# Minibinder mutants against a bacterial response regulator

The target was a bacterial response regulator, with the sequence: MKRILVVDDESQIRTMLTQMLELEGYTVHTAEDGAEGLSLVGRYAFDLVVTDMIMPVKDGLKFIMELVRDYPDLKILAISGGGAIKAERYLTMAGYLGDIATLEKPFRRDAFLALVRKQLGIE

The starting minibinder had the sequence: SQEERDRGFIKVFVESLLEIFEEEGIPVDKERLRNARQSKEMSAFLKDNQKEIEEFMRENPGSEATEELEILFDINDFLLVLMAREAAKQQ

The two are predicted to dock like this:
């Protein structure tokens, strides 16, 4: 069974993503920010981290870079806000360094779940 | 390949720095930066121009450009750590 961490500072988004993922049979943990997320990754073996870049962009990117540094096999799905061109550029740089998928808001449920399955190696 | 990934990273990193330096008028050797192809050249450029870049950031605290430079420096430091780990594995 796959274990997924959802990191987002907005409770409505965390709840929505958690519900989508739990309906697919995944075990889901949540965090409000990168510091809580890093603590959880140190305690549990996650198969995927889903994180929002809007915590502000500097903090979201720092979290992702720390994951890539300390957990090189960990899969990451980064959610970006539409029109955040500089955030997408920074994610492109990070994607050269780690296994990072990106998904731009607004997104459909089926697109989100398909990308999650792809990152987990599930068709 | 690793070489292709490194080139892709350096290209995006150089483009990001050049946009900031050109937009803000920071007095650095932009042509040297434009010709950088390896992380070693990038790190040397940043070291050689550290005074000019730090002066700009000190004079413009909290500006968007300063925040972007901080992000790019953090990414560069992170890259150096990854490269050192990779070199150690190949011994």
């Amino acid at each position: 069974m796959k274990r997924i961490l959802v990191v987002d500072d907005e409770s409505q988004i965390r709840t929505m993503l958690t519900q989508m993922l739990e309906l697919e049979g995944y075990t889901v943990h949540t965090a409000e920010d990168g510091a809580e997320g890093l603590s959880l990754v140190g305690r549990y073996a996650f198969d995927l981290v889903v994180t929002d870049m809007i915590m502000p962009v500097k903090d979201g990117l720092k979290f992702i870079m720390e994951l890539v540094r300390d957990y090189p096999d960990l899969k990451i799905l980064a959610i970006s806000g539409g029109g955040a061109i500089k955030a997408e550029r920074y994610l492109t740089m990070a994607g050269y360094l780690g296994d990072i998928a990106t998904l731009e808001k607004p997104f459909r449920r089926d697109a989100f779940l398909a990308l999650v399955r792809k990152q987990l190696g599930i068709e | 390949s690793q070489e292709e990934r490194d080139r892709g990273f350096i290209k995006v990193f150089v483009e990001s720095l050049l946009e900031i330096f050109e937009e803000e008028g920071i007095p650095v050797d932009k042509e040297r930066l434009r010709n950088a192809r390896q992380s070693k050249e990038m790190s040397a450029f940043l070291k050689d121009n550290q005074k000019e870049i730090e002066e700009f950031m000190r004079e413009n605290p909290g500006s968007e450009a300063t925040e972007e430079l901080e992000i790019l420096f953090d990414i560069n430091d992170f890259l150096l750590v990854l490269m050192a780990r990779e070199a150690a594995k190949q011994q």

All structures and effects of mutation described here were computed, and none was measured by experiment.

## Around target R89, Y90 and L97

Once E was changed to D at position 19, the binder was predicted to grip the target about as tightly as the starting design, which remained the parent. In binder helix 1, E19 formed a salt bridge with target R89, and the shorter D19 kept it. Either acidic side chain evidently had enough reach.

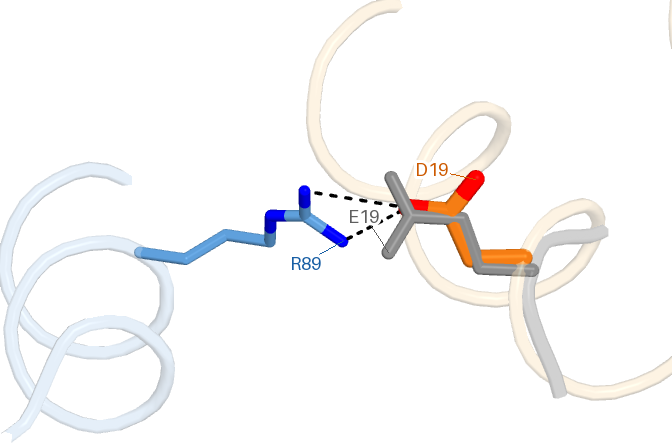
E to D at binder position 19, with the old side chain in gray, the new one in orange and target R89 in blue. Dashes in these pictures mark polar contacts in a single prediction; some don't hold up in repeat predictions, and the text doesn't count them.

When the binder underwent L to F at position 82, its complex was expected to form about as readily as the parent's, and the mutation was not kept. Both side chains, in binder helix 4, rested against target L97, so the aromatic ring found no partner that leucine lacked.

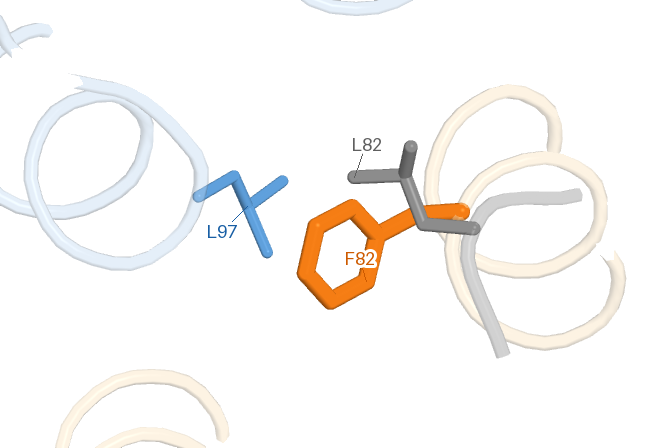
L to F at binder position 82, shown with target L97.

For the mutant with S to K at position 16, predicted affinity was higher than the parent's, and it became the new parent. In helix 1, S16 only grazed target R89 and M93, whereas K16 lay against R89, Y90 and M93. The long hydrocarbon stem of lysine probably supplied enough packing to outweigh the nearby positive charge of R89. Meanwhile, binder E64, E67 and E68 gained contact with target I85, and E68 lost its packing and salt bridge with target K86.

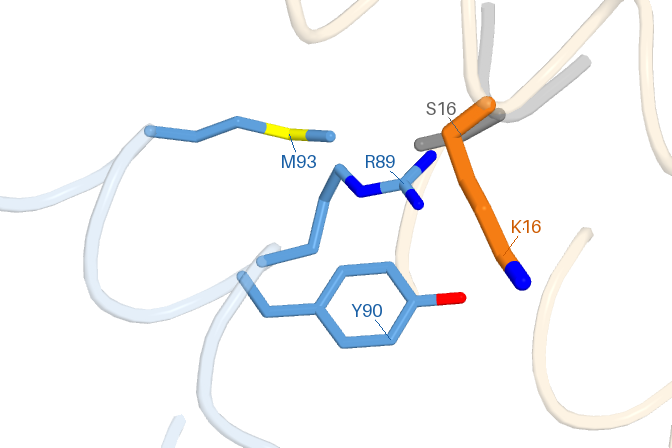
S to K at binder position 16, shown with target R89, Y90 and M93.

Carrying E to R at position 68, the modelled complex appeared far less stable than the parent's, and the mutant was set aside. E68, in helix 4, had touched target I85 and Y90 and formed a hydrogen bond with Y90. The arginine could not be placed reliably. A longer, positive side chain may suit this spot poorly, since it cannot accept a hydrogen bond as glutamate does and target K86 and R89 lie nearby.

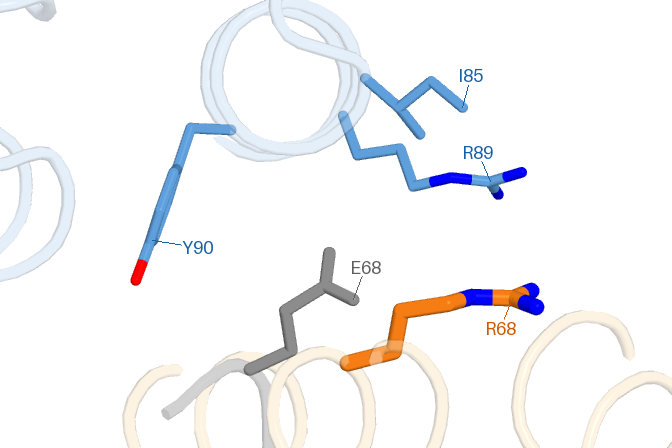
E to R at binder position 68, shown with target I85, R89 and Y90.

Under E to Y at position 15, predicted binding was worse, so the parent was retained. Both residues, in helix 1, merely brushed target R89. Elsewhere, binder F13 lost contact with target M93, and binder E64 and E67 with target I85, although binder R85 gained a salt bridge to target D70. The cost may have been indirect, as the contacts at position 15 did not explain it.

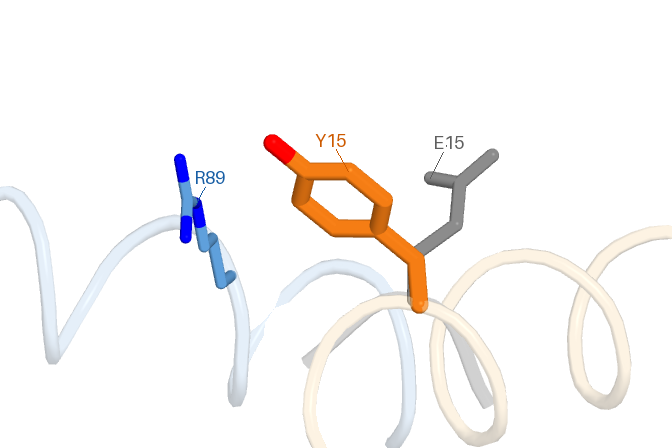
E to Y at binder position 15, shown with target R89.

The form with I to V at position 71 was predicted to perform far worse against the target than the parent and was dropped. I71, in helix 4, spanned target K58 and Y90, but V71 reached only Y90. Binder E64, E67 and E68 also parted from target I85. Valine is just one methylene group smaller, which suggests that the fit here depended closely on side-chain length.

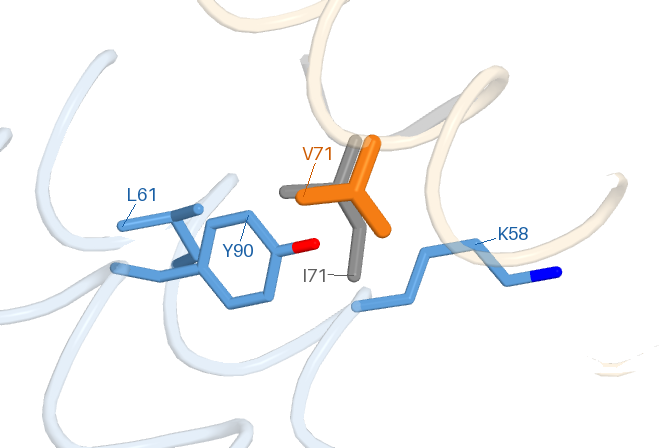
I to V at binder position 71, shown with target K58, L61 and Y90.

## The start of binder helix 1 and the face of helix 4

With R changed to T at position 5, the binder was predicted to hold the target more loosely than the parent did, and arginine stayed. Both side chains, early in helix 1, leaned on target Y96, so the contacts offered no clear explanation. Threonine is short and branched, and may have covered the ring less well or favored the helix less.

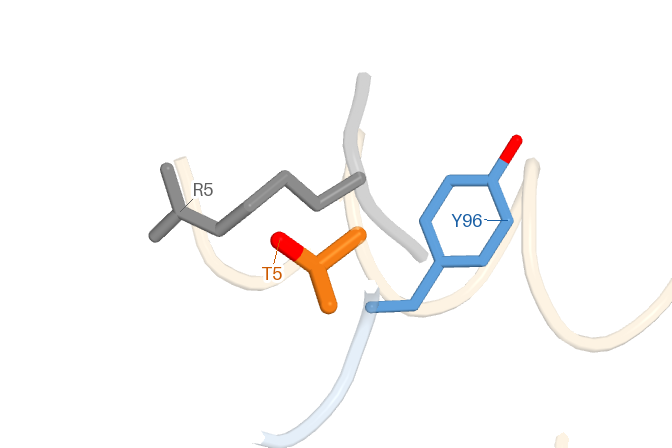
R to T at binder position 5, shown with target Y96.

When the binder received both E to Q at position 68 and F to L at position 78, the complex was expected to form about as readily as before, and the parent was unchanged. Q68 still touched target Y90 but lacked the hydrogen bond to it and the contact with target I85. Further along helix 4, F78 had met target M65 and R69, while L78 also reached V68 and L97. A loss at one position may have offset a gain at the other, but this pair could not separate them.

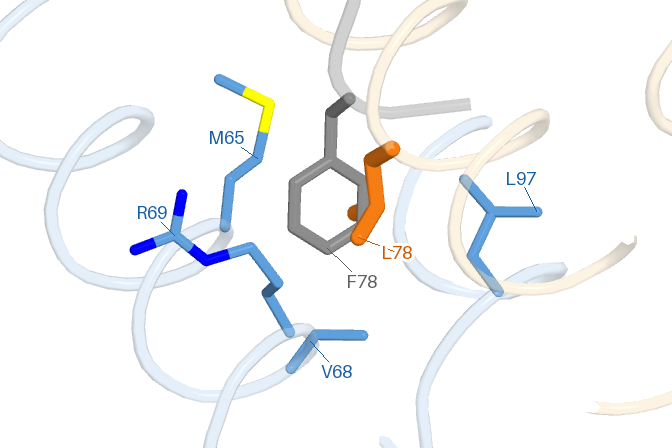
F to L at binder position 78, shown with target M65, V68, R69 and L97.

The mutant combining Q to W at position 2 with I to L at position 75 had a far higher computed affinity than the parent and replaced it. In helix 1, Q2 had made no lasting contact, and W2 lightly touched target Y96 and L97. In helix 4, I75 had met target M93, whereas L75 nestled among M65, Y90 and M93. Binder L79 also gained contact with target L97. Leucine branches further from the backbone than isoleucine and may have fitted this nonpolar surface better, but neither mutation was tested alone, so the credit belonged to the pair.

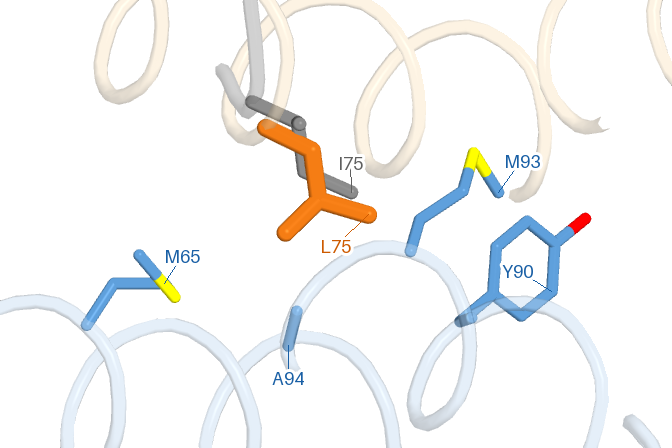
I to L at binder position 75, shown with target M65, Y90, M93 and A94.

## Facing target M93 and Y96

With F to I at position 13, the modelled complex looked much less stable than that of the new parent, which was kept. F13, in helix 1, had rested on target M93, and no dependable placement emerged for I13. Aromatic rings pair well with methionine, and the smaller, branched isoleucine may have been unable to fill the same space.

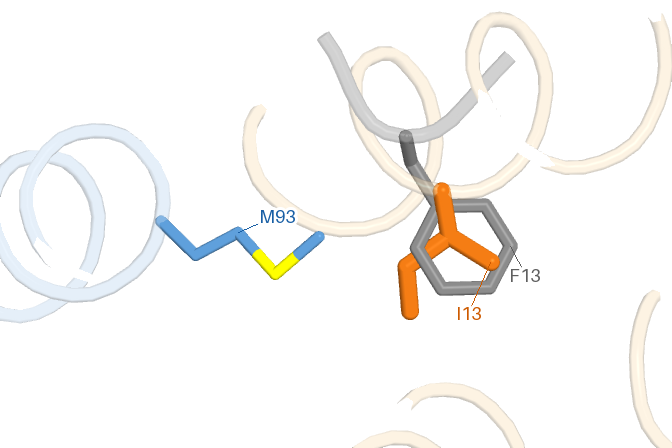
F to I at binder position 13, shown with target M93.

Under R to Q at position 5 together with L to I at position 79, predicted binding was essentially unaffected, and neither mutation was carried forward. In this parent, R5 formed a hydrogen bond to the backbone of target Y96. Q5 preserved that bond and also lay against Y96, suggesting that a neutral donor could stand in for arginine. In helix 4, I79 lost the contact that L79 had made with target L97. Gains elsewhere, including a salt bridge from binder R85 to target D70, may have compensated.

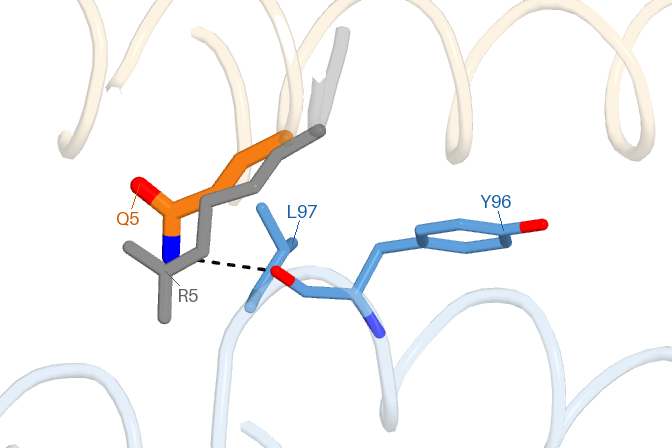
R to Q at binder position 5, shown with target Y96 and L97.

Against the target, the form with L to Y at position 72 performed far worse than the parent in the predictions and was discarded. L72, in helix 4, had sat against target Y90 and M93, but Y72 only skimmed target R89, and the binder shifted on the target. Binder V12 lost target R89 and M93, and binder K16 lost R89. New interactions, such as a salt bridge from binder E68 to target R89, did not make up the difference. Tyrosine was probably too bulky or too polar for the space that leucine filled.

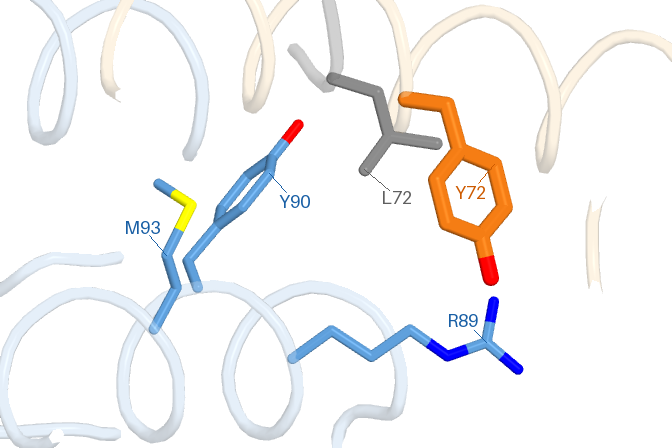
L to Y at binder position 72, shown with target R89, Y90 and M93.

Once R was changed to E at position 5, the binder was predicted to grip far more loosely than the parent, and the mutation was rejected. The hydrogen bond to the backbone of target Y96 disappeared, leaving only a glancing contact. Arginine and glutamine can both donate to a backbone carbonyl, whereas charged glutamate cannot. Taken with the threonine mutant, this suggested a preference for a long, polar side chain without a negative charge.

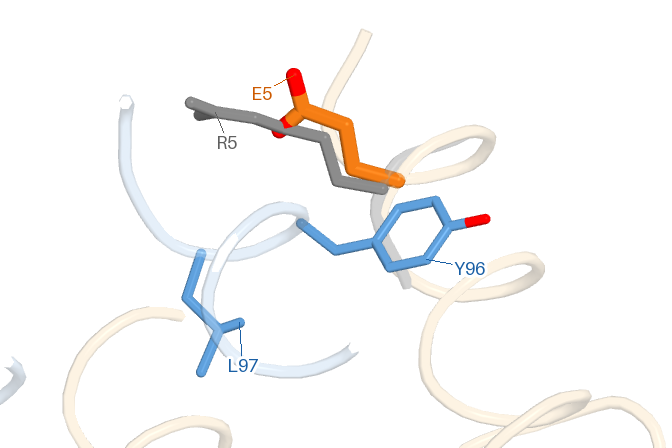
R to E at binder position 5, shown with target Y96 and L97.

## Binder position 78 and the face of helix 1

When the binder underwent K to E at position 16 and F to W at position 78, its complex was expected to form about as readily as the parent's, so the pair was not adopted. K16 had lain along target R89 and Y90, while E16 stayed against R89 and formed salt bridges with it and target K86. W78 kept the contacts of F78 with target M65 and R69 but not E66. Length may have mattered more than charge at position 16, although the two mutations could have masked each other.

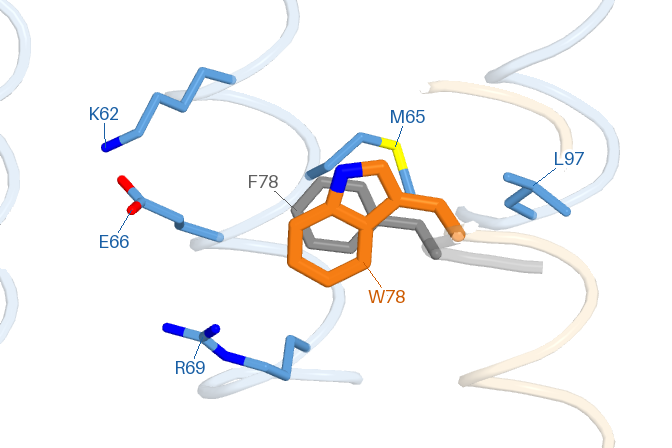
F to W at binder position 78, shown with target K62, M65, E66, R69 and L97.

For the mutant with F to L at position 9 and F to E at position 78, computed affinity was far lower than the parent's, and it went no further. F9, in helix 1, had covered target M93, Y96 and L97, and F78 had covered target M65, E66 and R69. Neither replacement could be positioned with confidence. Shrinking one nonpolar side chain and putting a charge on the other could each have been costly, and their shares were unknown.

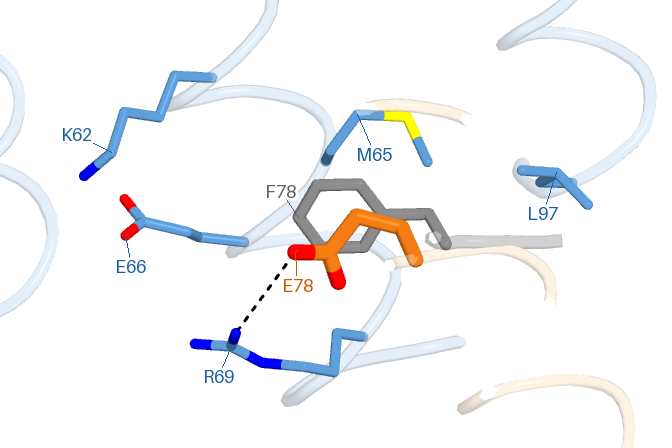
F to E at binder position 78, shown with target K62, M65, E66, R69 and L97.

Carrying F to L at position 78 alone, the modelled complex appeared more stable than the parent's, and this mutant became the parent. L78 gave up target E66, kept M65 and R69, and added the nonpolar V68 and L97. Binder I71, D74 and L75 gained contacts with target L61, M65 and A94, respectively, although contacts from binder K16 to target R89 and from binder E64 and E67 to target I85 were lost. Leucine probably let helix 4 settle more snugly. Its earlier appearance, with no net gain, had involved both a different parent and an accompanying mutation at position 68.

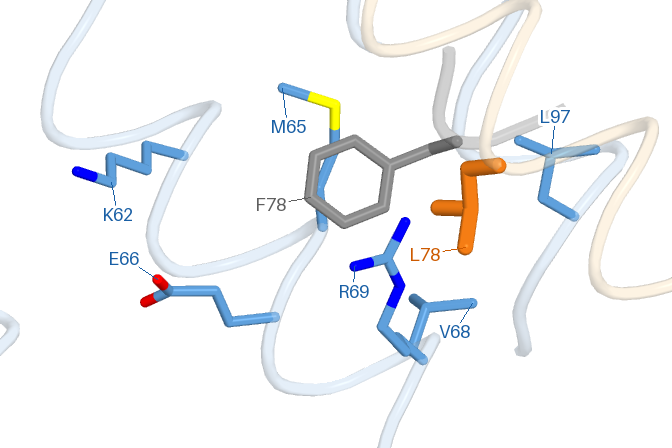
F to L at binder position 78, shown with target K62, M65, E66, V68, R69 and L97.

Under W to I at position 2 and G to F at position 8, both in helix 1, predicted binding was far worse, and the parent stood. W2 had by now come to rest on target L97, whereas I2 made no persistent contact. F8 pressed against target Y96, which G8 had scarcely reached, but binder R5 lost a hydrogen bond to the backbone of target L97. Removal of the tryptophan, crowding by the new ring, or both may have been responsible.

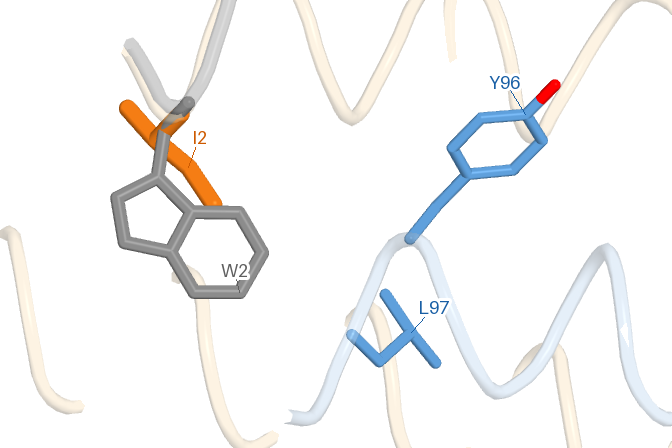
W to I at binder position 2, shown with target Y96 and L97.

## The interface as a whole

The best design carried Q to W at position 2, S to K at position 16, I to L at position 75 and F to L at position 78. It was predicted to bind far better than the starting design, and its interface was modelled with confidence.

Its sequence was: SWEERDRGFIKVFVEKLLEIFEEEGIPVDKERLRNARQSKEMSAFLKDNQKEIEEFMRENPGSEATEELEILFDLNDLLLVLMAREAAKQQ

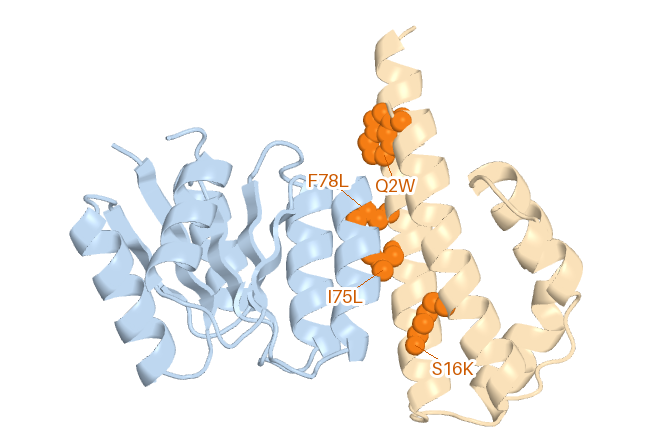
The whole final complex, with the target in pale blue, the binder in pale orange and the side chains that differ from the start as orange spheres.

The predictions favored a binder that covered the largely nonpolar surface of target L61, M65, V68, Y90, M93, Y96 and L97 with two helices. On binder helix 4, they favored closely fitted aliphatic side chains: isoleucine at position 71 and leucine at 72, 75 and 78. On binder helix 1, they favored aromatic rings at positions 2, 9 and 13, although the evidence for positions 2, 9 and 75 came only from paired mutations. Around this core, the preferred binder residues were a long hydrogen-bond donor at position 5, a long side chain at 16, and glutamate at 68 facing target Y90. Binder positions 19 and 82 tolerated conservative changes.

The predictions argued against shortening binder I71, putting tyrosine at 72 or 15, replacing the ring at 13 with isoleucine, and placing arginine at 68 or threonine or glutamate at 5. They also disfavored leucine at 9 combined with glutamate at 78, and isoleucine at 2 combined with phenylalanine at 8. Across the nonpolar core, they favored a matching shape over added bulk.